# Nanobody design against Crammer

The binder, a 118-residue nanobody, covered a surface of the fly protein Crammer formed by an extended loop and the helices beside it. This surface combined aromatic and aliphatic side chains, exposed backbone and several charged groups.

Target sequence: MSLVSDEEWVEYKSKFDKNYEAEEDLMRRRIYAESKARIEEHNRKFEKGEVTWKMGINHLADLTPEEFAQRCGKKVPPN

Starting nanobody: EVQLVESGGGLVQPGGSLRLSCAASDYLFSFNNMGWYRQAPGKGREFVAAISDNGGTGYADSVKGRFTISRDNSKNTVYLQMNSLRAEDTAVYYCAAELFYGPDGIYWGQGTQVTVSS

Predicted structure:
């Protein structure tokens, strides 16, 4: 599991306008760390040429995979 | 550099069927939600159907029972099977993707025209 510094976590929350109470903050920070580890593993494959696309951190990085799937049909905005 | 390419649109009579396809240009299947939207002339883009990365589906009330969204992970492709088509289904249909670990927002295709006319 990748470690996430206090500074990185504060920066992420500020960038994406996240506001959490203490218990939720701990949970969201742990989820964010898990997402970061998955992104880093994928991007190592990108640097080796094994995949052609690079992953990144966005406003969804502190969601579980289950929470992301539940957005389907409810949160995809029209353009 | 994710690209979505729709195909399968065309002219069809009321009561007819069409199947739309949306091919993604890269390996996105494990980490995306996909959807179909449509835009009729002079109207805003409206939600039609969506499929999550784990296979869960959702539909607009106006298409439930007539349209089916599905995905084929081996082909990096999402489908919209449209049955019992009506004149009010006439629109440009757009494929959209939301990426769990993408750098930004929603990715859109160019659209494919569906026209239901007698």
């Amino acid at each position: 599991m990748s470690l996430v510094s206090d500074e990185e976590w504060v920066e992420y929350k500020s960038k994406f306008d996240k506001n959490y109470e203490a218990e939720e903050d701990l949970m969201r920070r742990r989820i964010y760390a898990e997402s970061k580890a998955r992104i880093e593993e994928h991007n190592r494959k990108f640097e080796k040429g094994e995949v052609t696309w690079k992953m990144g951190i966005n406003h969804l990085a502190d969601l579980t995979p289950e929470e992301f799937a539940q957005r389907c049909g409810k949160k995809v905005p029209p353009n | 550099e994710v690209q979505l390419v729709e195909s399968g649109g065309g002219l069809v009579q009321p009561g007819g069927s069409l199947r739309l396809s949306c091919a993604a240009s890269d390996y996105l299947f494990s980490f995306n939600n996909m959807g179909w939207y449509r835009q009729a002339p002079g109207k805003g883009r409206e939600f039609v159907a969506a499929i999550s990365d784990n296979g869960g589906t959702g539909y607009a009330d106006s298409v439930k029972g007539r349209f089916t969204i599905s995905r084929d992970n081996s082909k990096n492709t999402v489908y919209l099977q449209m049955n019992s088509l009506r004149a009010e289904d006439t629109a440009v249909y757009y494929c959209a993707a939301e990426l769990f670990y993408g750098p930004d927002g929603i990715y859109w295709g160019q659209g494919t025209q569906v026209t239901v006319s007698s």

Residues were numbered sequentially along each chain, without an antibody numbering scheme. All structures and effects on binding were computed, and none was tested experimentally. Each design was made from, and compared with, the best one so far, called the incumbent.

## 1. G102S

G102, in the binder's CDR3, hydrogen-bonded through its backbone to target N58. The calculation strongly disfavored serine here. No reliable pose emerged, so the contacts could not explain the result.

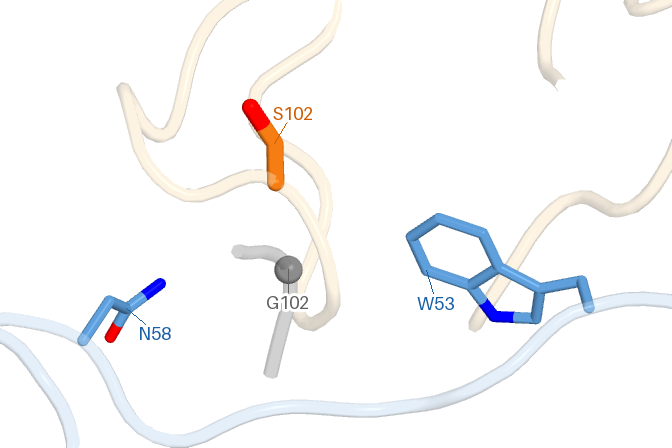
G102S is overlaid on the incumbent's pose near target W53 and N58, with the old side chain gray, the new one orange and target residues blue. Throughout, dashed lines are the polar contacts of just the one model drawn; some don't hold up in repeat predictions, and the text doesn't count them.

## 2. G56R/F100M

The binder's G56, in CDR2, only grazed target C72. In CDR3, F100 lay against target L60, L63, T64, P65 and F68, and its backbone bonded to N58.

The pair was favored by the calculation and became the incumbent. R56 reached target Q70, while M100 kept the backbone bond and the packing on L63, P65 and F68. The arginine may have helped by covering helix surface beyond glycine's reach, but neither edit could be credited separately.

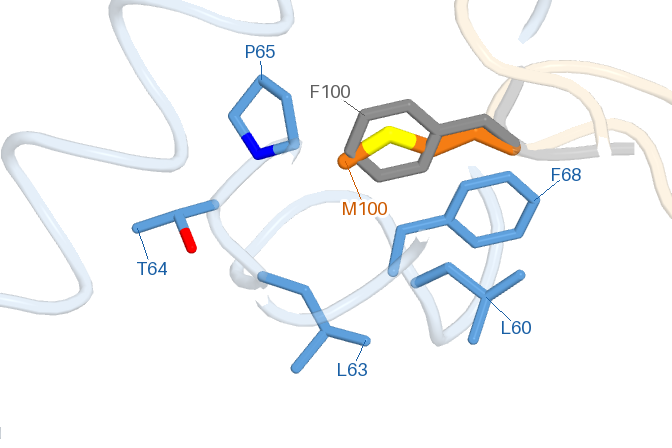
F100M is shown with target L60, L63, T64, P65 and F68.

## 3. G102S

Serine was tried again on the new incumbent, where G102 still bonded to target N58. This time the calculation was indifferent, and glycine stayed. S102 preserved the backbone bond, so the effect of serine apparently depended on the surrounding sequence.

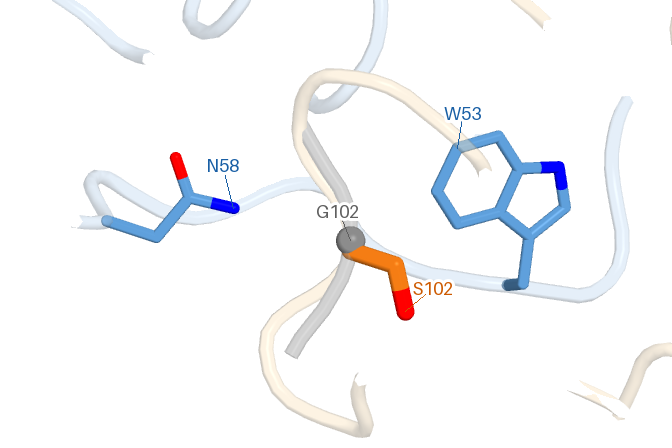
G102S is shown near target W53 and N58.

## 4. E98D

E98 in CDR3 rested on target F68 and formed a salt bridge with R71. Shortening it to aspartate was neither favored nor disfavored, and E98 was retained. D98 made the same contacts, suggesting that either acid could reach the arginine.

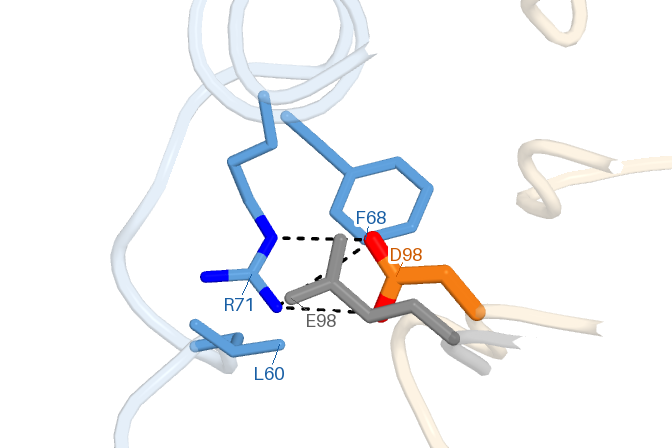
E98D is shown with target L60, F68 and R71.

## 5. N32L

N32 in CDR1 had only marginal contact with target F68. Leucine was heavily disfavored by the calculation, and the complex could not be modeled with confidence. So light a contact offered no explanation, although the asparagine may have helped shape the binder's own loop.

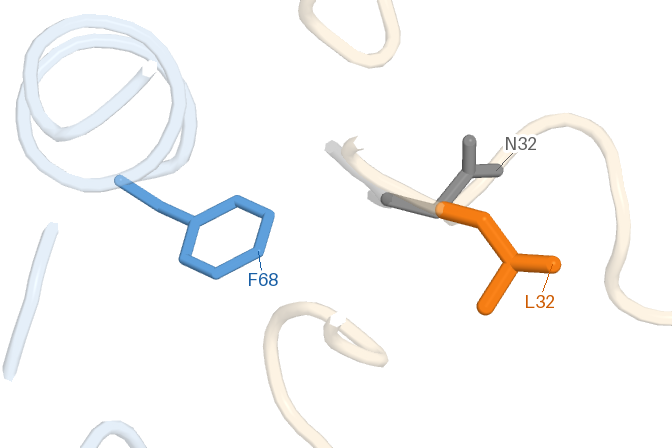
N32L is overlaid on the incumbent's pose beside target F68.

## 6. Y27R

Y27 in CDR1 made a backbone hydrogen bond to target W53. The calculation favored arginine, which was carried forward.

R27 kept that bond. In CDR3, E98 regained a contact with target L60 that had been lost in design 2, and L99 added a backbone bond to N58. The benefit may therefore have come from a shift in how the binder sat, since the arginine itself made no new contact.

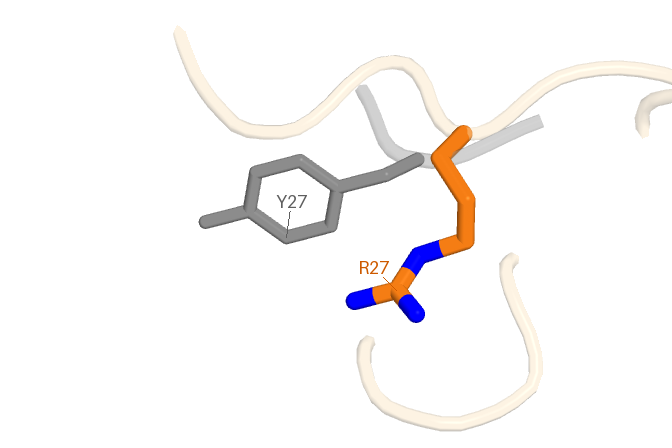
Y27R is shown with no target residue close enough to be drawn.

## 7. M100F

This edit restored the original phenylalanine in place of M100, which packed on target L63, P65 and F68 and bonded to N58. The reversion was favored and gave the next incumbent.

F100 kept the backbone bond and traded L63 for L60. In CDR1, R27 and F31 settled against target W53 and F31 also met M55, while the binder's V2 and D26 lost their contacts with the T52–W53 stretch. A rigid ring probably fitted the hydrophobic patch better than flexible methionine. In hindsight, G56R looked the likelier source of the gain in design 2.

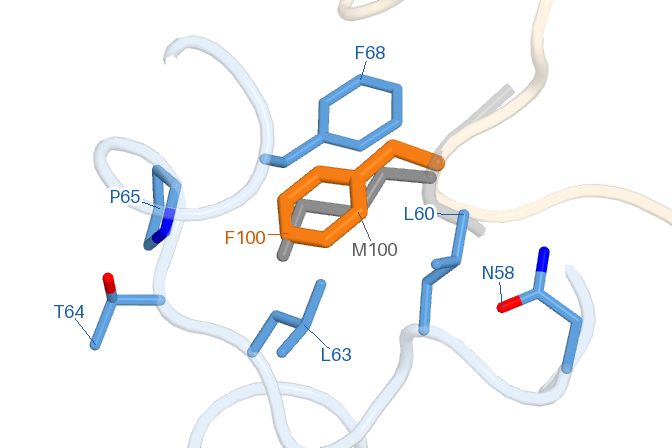
M100F is shown with target N58, L60, L63, T64, P65 and F68.

## 8. S30K/I51V

S30 in CDR1 brushed target W53, and I51 in CDR2 brushed target C72. The calculation favored the double edit, and both changes were kept.

K30 packed on W53, and the binder's D26 returned to that ring, whereas V51 remained peripheral. Lysine's long aliphatic stem and positive tip suit a tryptophan face, making it a plausible contributor, though it was never tested apart from I51V.

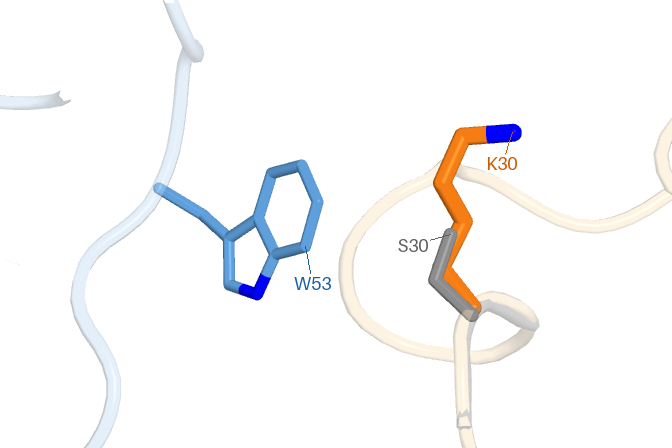
S30K is shown with target W53.

## 9. R56K

By now the binder's R56 formed a salt bridge with target E66 and lay along A69 and Q70. Lysine scarcely changed the calculated outcome, so arginine remained. K56 kept only the Q70 contact, which suggested that the salt bridge contributed little.

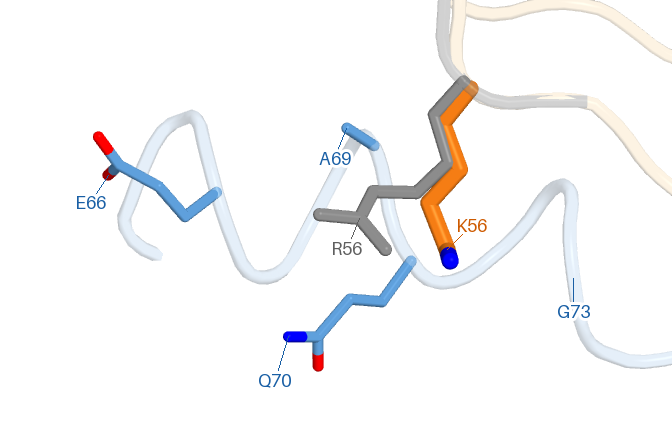
R56K is shown with target E66, A69, Q70 and G73.

## 10. D26F

D26 in CDR1 packed against target W53. Phenylalanine in its place was strongly disfavored by the calculation.

F26 still touched W53, and the binder's N-terminus gained contacts with T52 and W53. However, R27 and K30 left the tryptophan, and F31 left target M55. The bulky ring, or the loss of the negative charge, probably disturbed a CDR1 arrangement worth more than the new contacts.

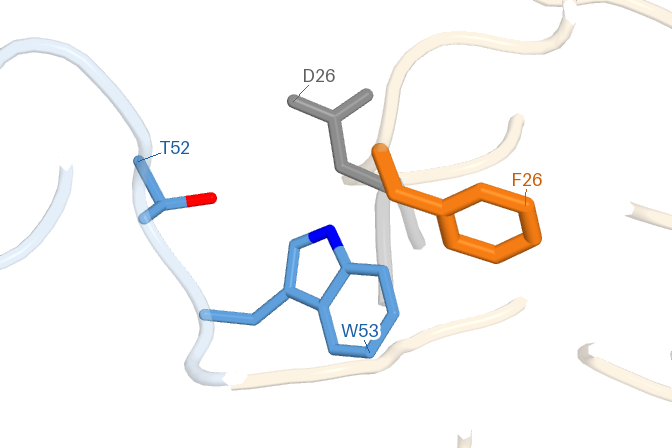
D26F is shown with target T52 and W53.

## 11. R27L/G58L

R27 rested on target W53, while the binder's G58, in CDR2, skimmed target C72 and G73. The calculation disfavored the two leucines by a wide margin.

L58 packed on G73, but L27 hardly reached W53. Binder D26 and K30 also came off that ring, and R56 lost its salt bridge. A loosened CDR1 or crowding at CDR2 could have been responsible, and the paired edits left this unresolved.

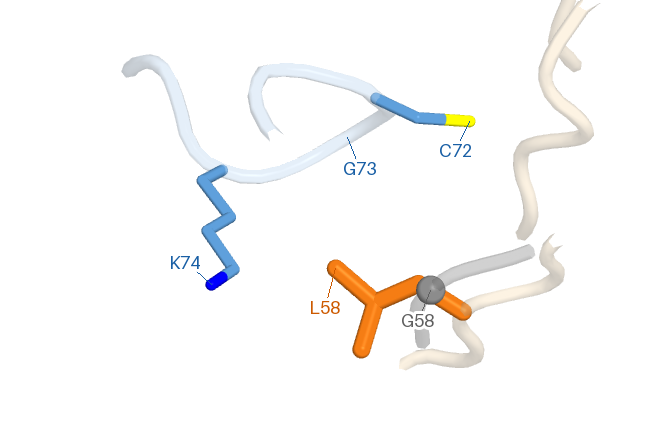
G58L is shown with target C72, G73 and K74.

## 12. K30A/E98Y

K30 lay on target W53, and E98 packed on F68 while forming salt bridges with target R71 and K75. This combination was sharply disfavored.

A30 still touched W53. Y98 packed on L60 and F68 and hydrogen-bonded to R71, but the salt bridges were gone, as were the bonds from binder L99 to N58 and from D104 to the H59 backbone. Removing the acid beside basic target residues was a likely cost, although K30A may have shared the blame.

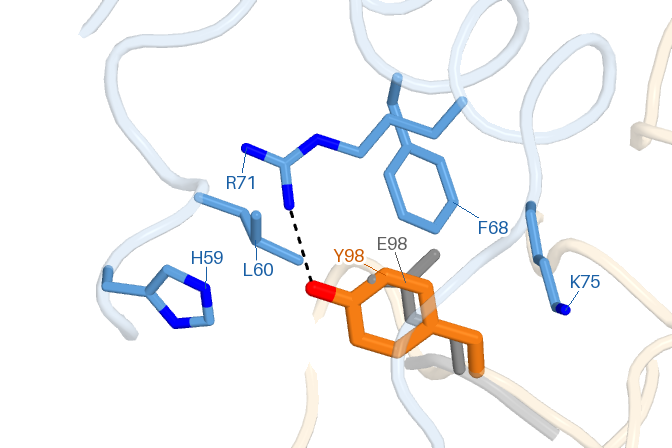
E98Y is shown with target H59, L60, F68, R71 and K75.

## 13. D26L/G102P

D26 touched target W53, and G102 supplied its backbone bond to N58. The calculation disfavored this pair, though less severely than the preceding design.

L26 stayed on W53, but K30 lost contact with it. P102 packed on target G56 and N58 without the backbone bond, and L99 lost its bond to N58 too. Proline has no amide hydrogen to donate and restricts the backbone, which may have upset the pairing of the loops. Its effect could not be separated from that of D26L.

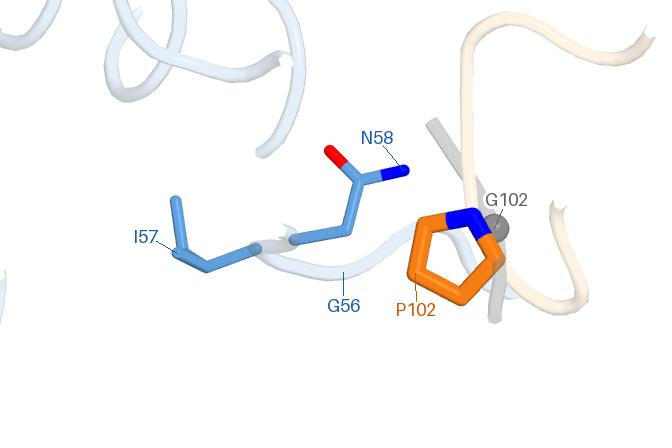
G102P is shown with target G56, I57 and N58.

## 14. D26Y/D104W

Besides D26 on target W53, this design changed D104 in CDR3, which packed on target N58 and H59 and hydrogen-bonded to the histidine's side chain and backbone.

The aromatic pair was strongly disfavored and yielded no dependable pose. Tryptophan could hardly have reproduced the aspartate's hydrogen bonds, but an aromatic at position 26 had already been costly alone, so either edit might have sufficed.

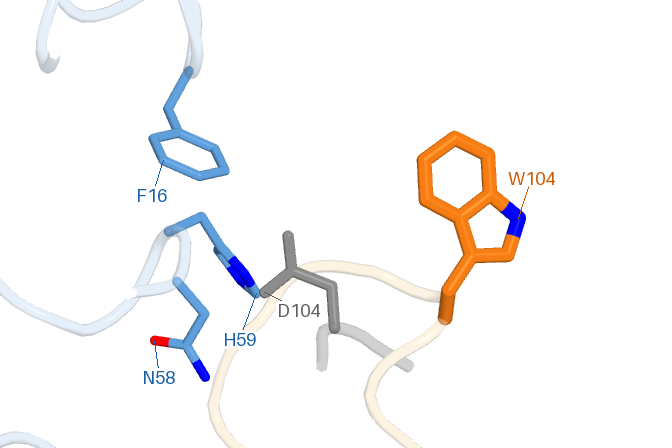
D104W is overlaid on the incumbent's pose near target F16, N58 and H59.

## 15. R56Y

The binder's R56 paired with target E66 and packed on A69 and Q70. Tyrosine came out about level in the calculation and was not adopted. Y56 gave up the salt bridge but covered A69, Q70 and C72. As with lysine, reaching the helix seemed to matter more than pairing with E66.

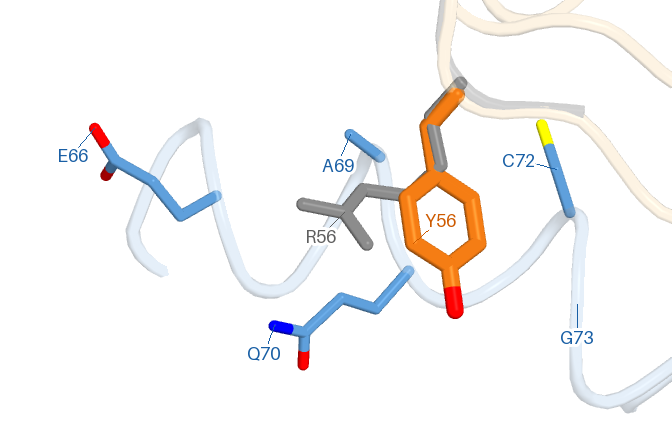
R56Y is shown with target E66, A69, Q70, C72 and G73.

## 16. F29D/D104A

F29 in CDR1 had no consistent target contact, whereas D104 engaged target N58 and H59. Replacing both was heavily disfavored by the calculation, and the binder's placement became uncertain. Alanine could not make the side-chain bonds to H59, and a charge at position 29 may have destabilized CDR1 from within. Neither explanation was tested alone.

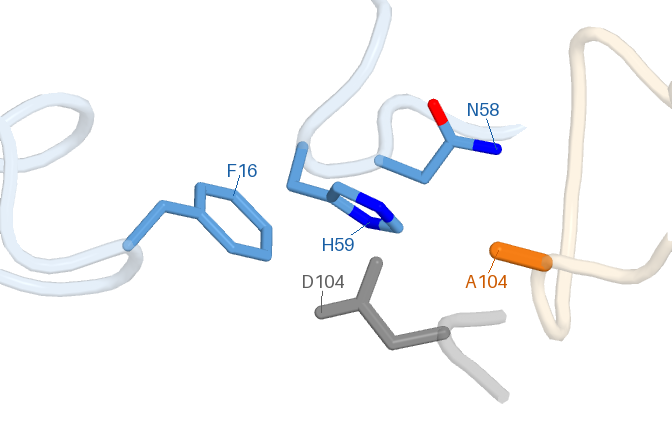
D104A is overlaid on the incumbent's pose near target F16, N58 and H59.

## The best design

Design 8 was the best overall, carrying Y27R/S30K/I51V/G56R relative to the start. The calculation strongly favored it over the starting nanobody, and its interface was predicted with confidence.

Final sequence: EVQLVESGGGLVQPGGSLRLSCAASDRLFKFNNMGWYRQAPGKGREFVAAVSDNGRTGYADSVKGRFTISRDNSKNTVYLQMNSLRAEDTAVYYCAAELFYGPDGIYWGQGTQVTVSS

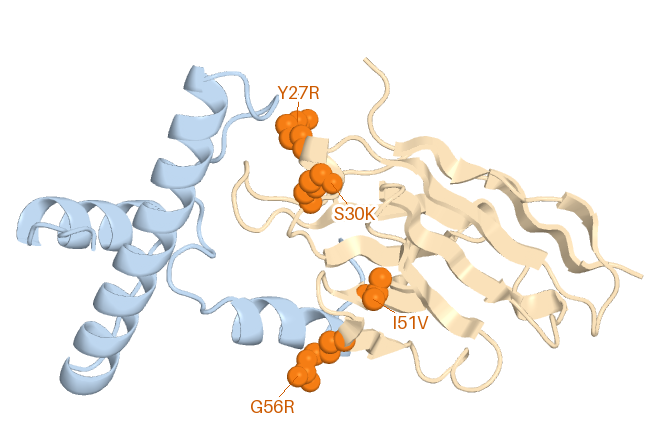
The final complex is shown with the target pale blue, the binder pale orange and the side chains that differ from the start as orange spheres.

## What the predictions favored against Crammer

CDR3 carried the center of the modeled interface. The predictions favored phenylalanine over methionine at binder position 100, against target L60, P65 and F68, and accepted either acid at 98, facing R71. The backbones of L99, F100 and G102 bonded to target N58, with glycine the safest choice at 102. D104 bonded to target H59, although its importance was only probed in paired edits. Binder Y101, against target R38, I39, M55 and G56, and N33, against F68 and C72, were never varied.

Around target W53, the preferred CDR1 combined D26 with long, basic side chains at 27 and 30. Binder position 56 accepted arginine, lysine or tyrosine, each large enough to reach target Q70.

The predictions argued against bulky hydrophobic residues at binder position 26 and leucine at 32. With less certainty, because the edits came in pairs, they also argued against removing the acids at 98 and 104, leucine at 27 or 58, aspartate at 29 and proline at 102. Added hydrophobic contact generally did not pay when it came with the loss of CDR1 packing on W53 or of CDR3 hydrogen bonds.